Student: The target is emfourin, the protealysin inhibitor from Aureibaculum.

Target sequence: MFYNIHISGGFANIQREYEGKLDIDIQQKENLKKVLNNPNLVNENKNLTDAFVYDVKLNIDGKIYGATFNESTIPQEIVNLVDEIEKSTT

Starting nanobody, numbered sequentially along the chain: QVQLQESGGGLVQAGGSLRLSCAASGRTSRIFATGWFRQAPGKEREFVAAVARLGGATYNADSVKGRFTISRDNAKNTVSLQMNSLKPEDTAVYYCAASSISTYRESYYDYWGQGTQVTVSS

Predicted starting complex, target first:
């Protein structure tokens, strides 16, 4: 799987980009496709000025999936993916 | 529910150093910031420093900038505050706190430790 994840904002007003390739199993691929195609429709406060914004683009088996989240809307599957990426790149 | 356990407080001479640690346990999956607040006698609690869940994103209050360094150990699920060049005005109870938002605003921190005393003698 290829990923491009851009993280911006927060208390440090940072810009950070993760780009690369990660091998993931079939179950994780299906979970990521699901959360990127069917964003959470729960009514969340969108005016979180201090929160990080996550722009996520994944190429899974030749198809592009993408969504934008903040810390109140980001799915756990994406949080786990970012954690895994940080372990592999640091 | 999230539990926070501080350690590393104590008595130190001015110009000295201390390292505080905060261990987090429980349901930490939605914790996006962990940080330190302090309260000196007769004063309101104030923000000291915080680290975002994503490595490398930190924020320090102006009063401790350049002297204190916050860091996160993802493997141990701990956050540490290295306090160098300590001054008597750094004397306070230091609280570890956690938030679901990467912020320095105290009102967004829902989880708090019991506090650890830091005393800096002249």

Nothing here has been assayed; every structure and effect on binding is a model's prediction.

Student: In the first round, how does F32→S bind compared with the starting design?

Tutor: It is predicted to bind more weakly. F32, in the binder's CDR1, rests against target E71, I74 and V79. The variant has no reliable pose, probably because a small polar serine cannot cover that largely nonpolar patch. F32 stays.

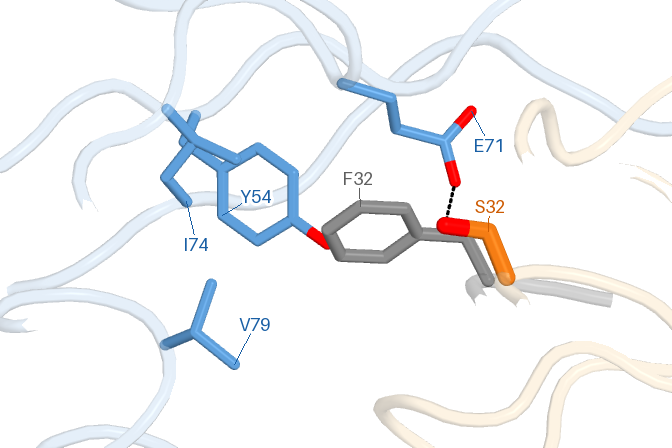
F32→S near target E71, I74 and V79, with the old side chain gray, the new one orange and target residues blue. These views use one predicted model apiece and draw its polar contacts as dashes; some don't hold up in repeat predictions, and the text doesn't count them.

Student: What does G55→N/S102→N do to affinity?

Tutor: It lowers predicted affinity, so both are dropped. In CDR2, G55's backbone hydrogen-bonds to target R16 and E86. In CDR3, S102 nestles against target F11 and F52 and hydrogen-bonds to E71 through both backbone and side chain. Asparagine could crowd either site, but the variant's placement is too uncertain to say which.

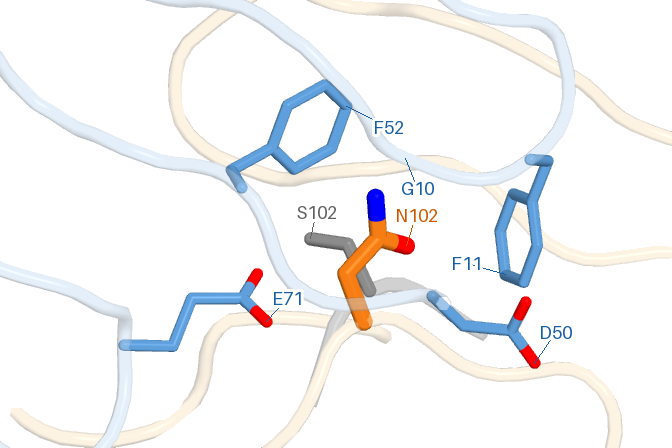
S102→N beside target F11, F52 and E71.

Student: Would Y104→L/Y108→E bind less well than the best design so far?

Tutor: No, it is expected to bind better, and both carry forward. In CDR3, Y104 only grazes target F11, whereas leucine packs against the ring, a plausible hydrophobic gain. Neither residue at 108 makes a lasting contact. Elsewhere, binder A57 gains target F52, and binder T103 loses its hydrogen bond to target D50. The two substitutions' contributions cannot be separated.

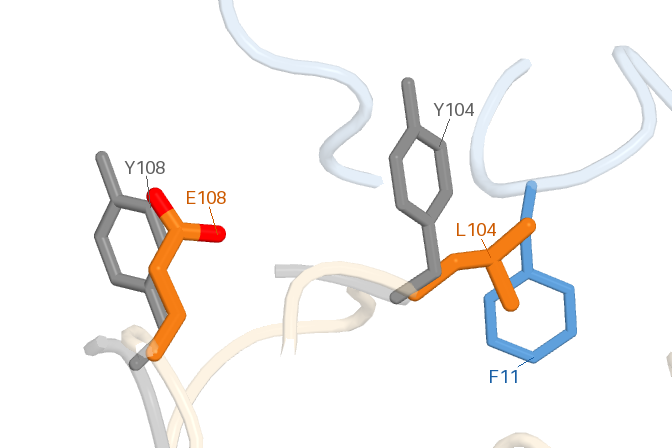
Y104→L/Y108→E, shown with target F11.

Student: Before I order S29→Y/A52→G/S100→Q, does it hurt binding?

Tutor: Yes, predicted binding suffers badly, with no dependable pose, so none is kept. S29 in CDR1 only brushes target Q76, and S100 in CDR3 has no steady partner. A52 in CDR2, however, sits against target F11 and F52. Glycine removes its methyl group and may loosen the loop, making it a suspect, though not the only one.

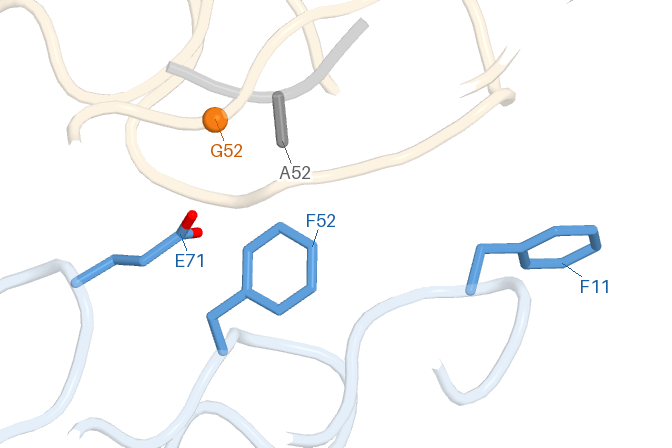
A52→G next to target F11 and F52.

Student: Is A57→Y/S100→D worth pursuing?

Tutor: Yes, it is modelled to bind better and becomes the best design so far. In CDR2, A57 touches target I14 and F52; tyrosine keeps I14, gives up F52 and hydrogen-bonds to R16. D100 forms a salt bridge with target K46, which serine could not. Nearby packing shifts too: binder R53 gains target V79, while binder L54 loses target Y54 and V82. Either new polar contact could help.

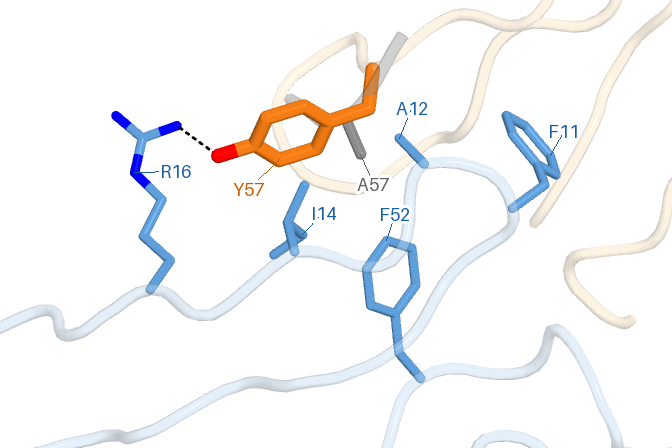
A57→Y among target I14, R16 and F52.

Student: Where should S102→H rank against the best design so far?

Tutor: Far below it in the predictions, so serine stays. Histidine still meets target F11 and F52, adds G10 and keeps the backbone bond to E71, but serine's side-chain bond to E71 is gone. Binder A50 and A52 also lose target F11, and binder S29 loses a backbone bond to target Q76. The ring seems to disturb the fit of its neighbours.

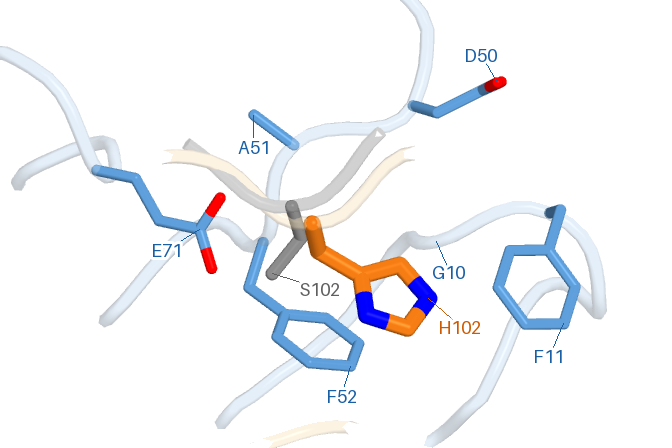
S102→H with target G10, F11, F52 and E71.

Student: How does G55→K/L104→P compare in binding?

Tutor: It is predicted to bind much more weakly, and is set aside. G55 has a backbone bond to target E86, and L104 leans on target F11; the variant finds no convincing pose. Lysine may be repelled by nearby target R16, while proline removes leucine's reach and constrains CDR3.

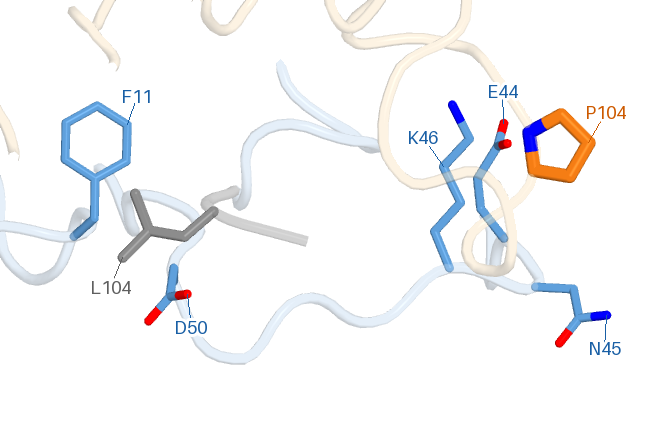
L104→P near target F11, with the variant laid onto the earlier design's pose.

Student: What happens to affinity with R53→Y/L54→W?

Tutor: Predicted affinity holds about steady, so neither is adopted. In CDR2, tyrosine trades R53's salt bridge to target D83 for a hydrogen bond and packing there, and loses V79. Tryptophan keeps L54's target partners I7 and F52, adds I14, R16 and Y18, and hydrogen-bonds to Y18. Binder S102 gains a backbone bond to target A51, but binder S29 and G55 lose theirs to target Q76 and E86. Gains and losses may simply cancel.

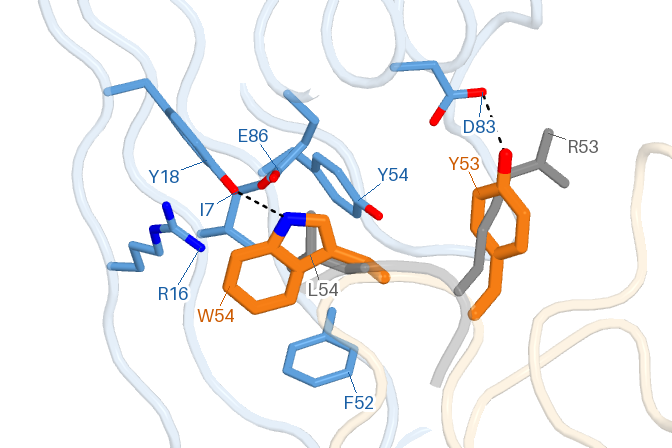
R53→Y/L54→W with target I7, R16, Y18, F52 and D83.

Student: Would D100→E/S102→D bind less well?

Tutor: Yes, far less well by prediction, and both are discarded. No trustworthy pose emerges. Glutamate keeps the charge that pairs D100 with target K46, though with a longer reach. Aspartate at 102 looks more troublesome, putting an acid where serine bonds to the target's acidic E71, but that is an inference.

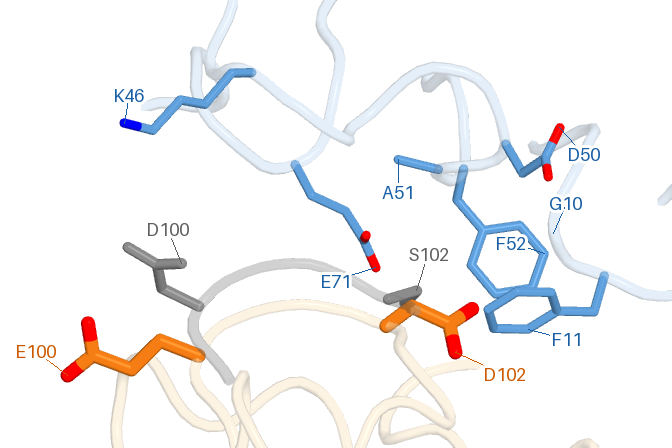
D100→E/S102→D with target K46, F11, F52 and E71.

Student: Does L54→K/T103→K hurt binding?

Tutor: Yes, predicted binding suffers greatly, and neither stays. L54 lies against target I7 and F52, while T103 in CDR3 skims target F11 and D50. The variant docks differently, with K54 against target E19 and K103's backbone bonded to target K57. Burying a charge in leucine's hydrophobic site may disfavor the original pose.

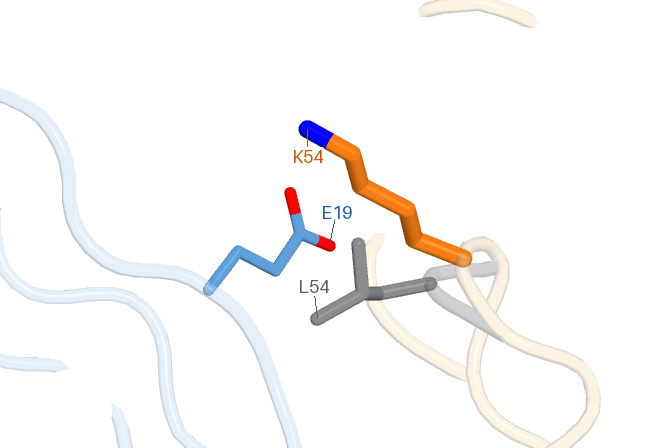
L54→K near target E19, with the old binder laid onto the new pose.

Student: Is A50→E worth taking further?

Tutor: No, it is computed to bind far worse. A50 in CDR2 packs against target F11, and with glutamate the complex cannot be placed reliably. A longer, charged side chain probably fits poorly against that nonpolar ring, so alanine stays.

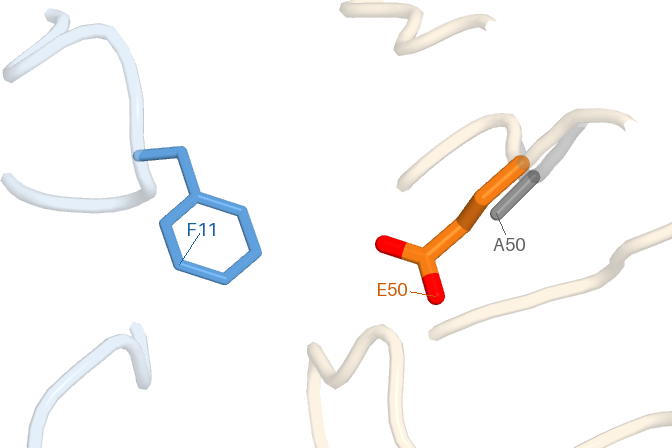
A50→E beside target F11.

Student: How should Y57→S/I101→G/L104→F be ranked?

Tutor: Far below the best design so far in predicted binding, without a settled pose, so all are dropped. Serine gives up the ring with which Y57 reaches target I14 and R16. Glycine removes the CDR3 side chain lying on target K46 and L48, and phenylalanine puts a rigid ring where leucine meets target F11. Any of these could be responsible.

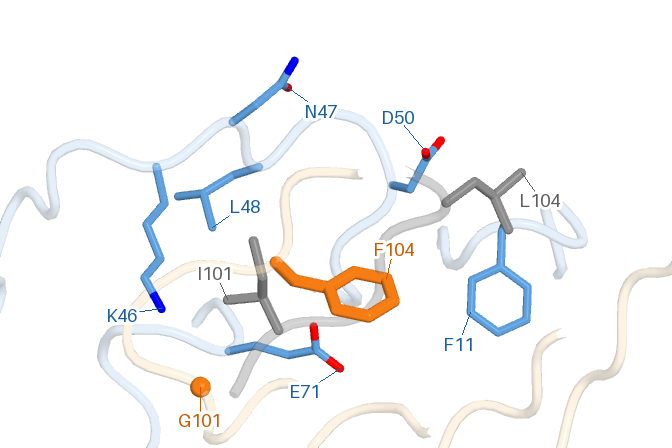
I101→G/L104→F near target F11, K46 and L48, with the variant laid onto the earlier design's pose.

Student: How does T103→S bind by comparison?

Tutor: It is predicted to bind more tightly and becomes the best design so far. Serine keeps the hydroxyl and sheds a methyl group. Both residues only skim target F11 and D50, so the contacts do not explain the gain.

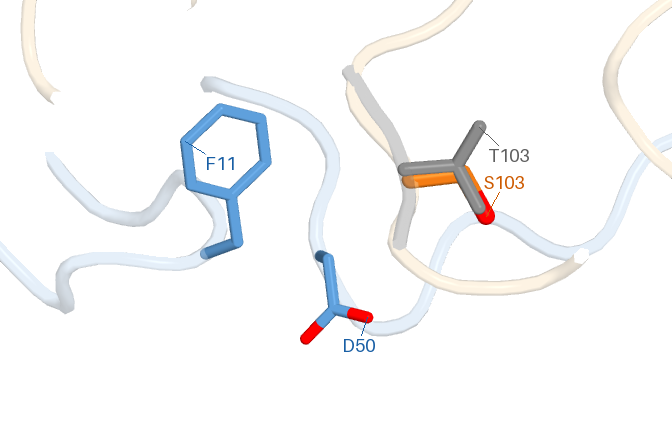
T103→S near target F11 and D50.

Student: What does G55→E/Y57→A/D110→A do to affinity?

Tutor: It raises predicted affinity, and all three carry forward. E55's backbone bonds to target R16 as well as E86, where glycine now reaches only E86. Returning to A57 exchanges target I14 and R16 for F52. In CDR3, A110 loses aspartate's salt bridge to target K46. Binder F32, A33 and L54 gain packing on target I74, F11 and Y54 respectively, while binder R105 and E108 let go of target N47. Better hydrophobic seating may outweigh the polar losses, but no substitution can be credited alone.

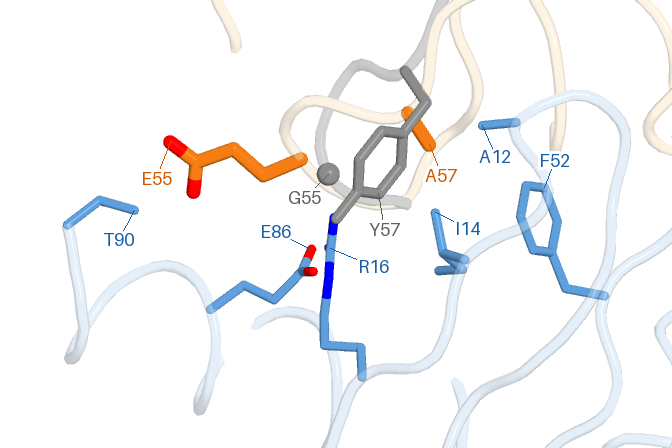
G55→E/Y57→A with target I14, R16, F52 and E86.

Student: Would E55→T/S102→A/L104→F bind less well?

Tutor: Yes, it is expected to bind far less well, with no credible pose, and none is kept. Alanine lacks S102's hydroxyl for target E71. Branched threonine could distort the backbone that E55 presents to target R16 and E86, and phenylalanine may fit target F11 less well than leucine. The blame cannot be divided.

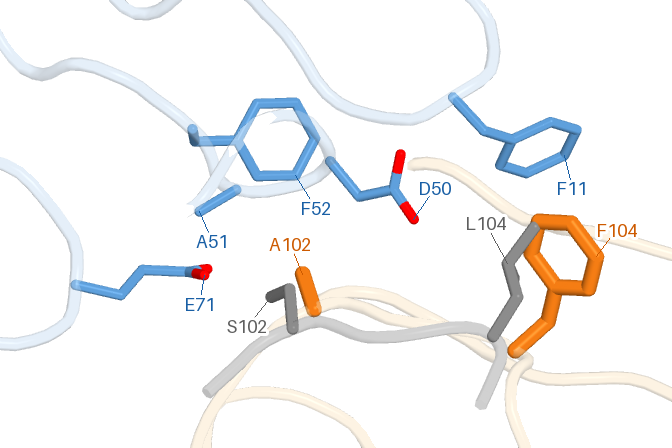
S102→A/L104→F with target F11, F52 and E71.

Student: Before S102→R goes on an order sheet, does it hurt binding?

Tutor: Yes, predicted binding falls steeply, so serine remains. Arginine could in principle pair with target E71, yet no stable placement is found. It is probably too large for the space serine occupies against target F11 and F52.

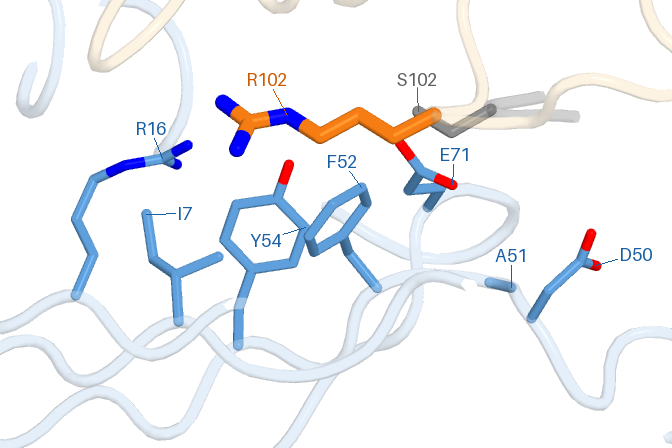
S102→R among target D50, F52, Y54 and E71.

Student: Which design is best overall?

Tutor: The one from round fourteen, carrying G55→E/S100→D/T103→S/Y104→L/Y108→E/D110→A relative to the start. It is predicted to bind far better than the starting design, with a confidently modelled interface.

Final sequence: QVQLQESGGGLVQAGGSLRLSCAASGRTSRIFATGWFRQAPGKEREFVAAVARLEGATYNADSVKGRFTISRDNAKNTVSLQMNSLKPEDTAVYYCAASDISSLRESEYAYWGQGTQVTVSS

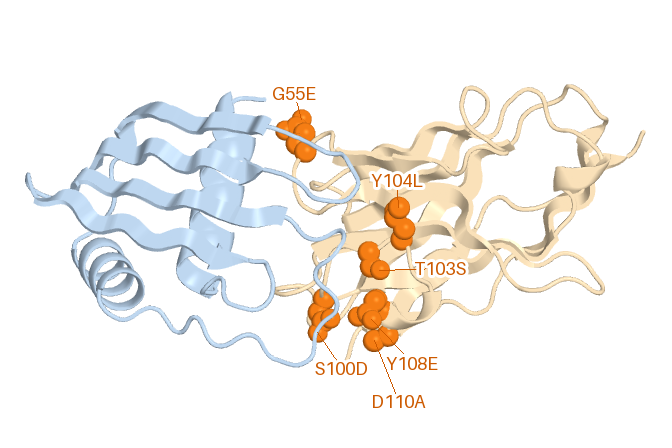
The final complex, with the target pale blue, the binder pale orange and side chains that differ from the start as orange spheres.

Student: So what does this target want from a binder?

Tutor: The predictions favor close, mostly nonpolar packing around target F11 and F52, from small alanines at binder 33, 50, 52 and 57, with Y59 and L104 also against F11. They particularly favor serine at binder 102, small enough to fit and able to hydrogen-bond to target E71. Every variant replacing it ranks lower, including histidine and arginine alone. Next door at 103, serine is preferred to threonine.

Larger hydrophobic groups suit the flanks: binder F32 on target I74 and V79, L54 on target I7, F52 and Y54, and I101 on target K46 and L48. Tryptophan at 54 appears tolerated alongside Y53.

Polar contacts complete the modelled interface. Binder R30 bonds to the target backbone at E71 and I74, R53 pairs with target D83, D100 pairs with target K46, and E55's backbone bonds to target R16 and E86.

The predictions argue against serine at 32, glutamate at 50 and bulk at 102. Less certainly, since these come only in combinations, they disfavor lysine at 54, glycine at 52 or 101, and proline or phenylalanine at 104.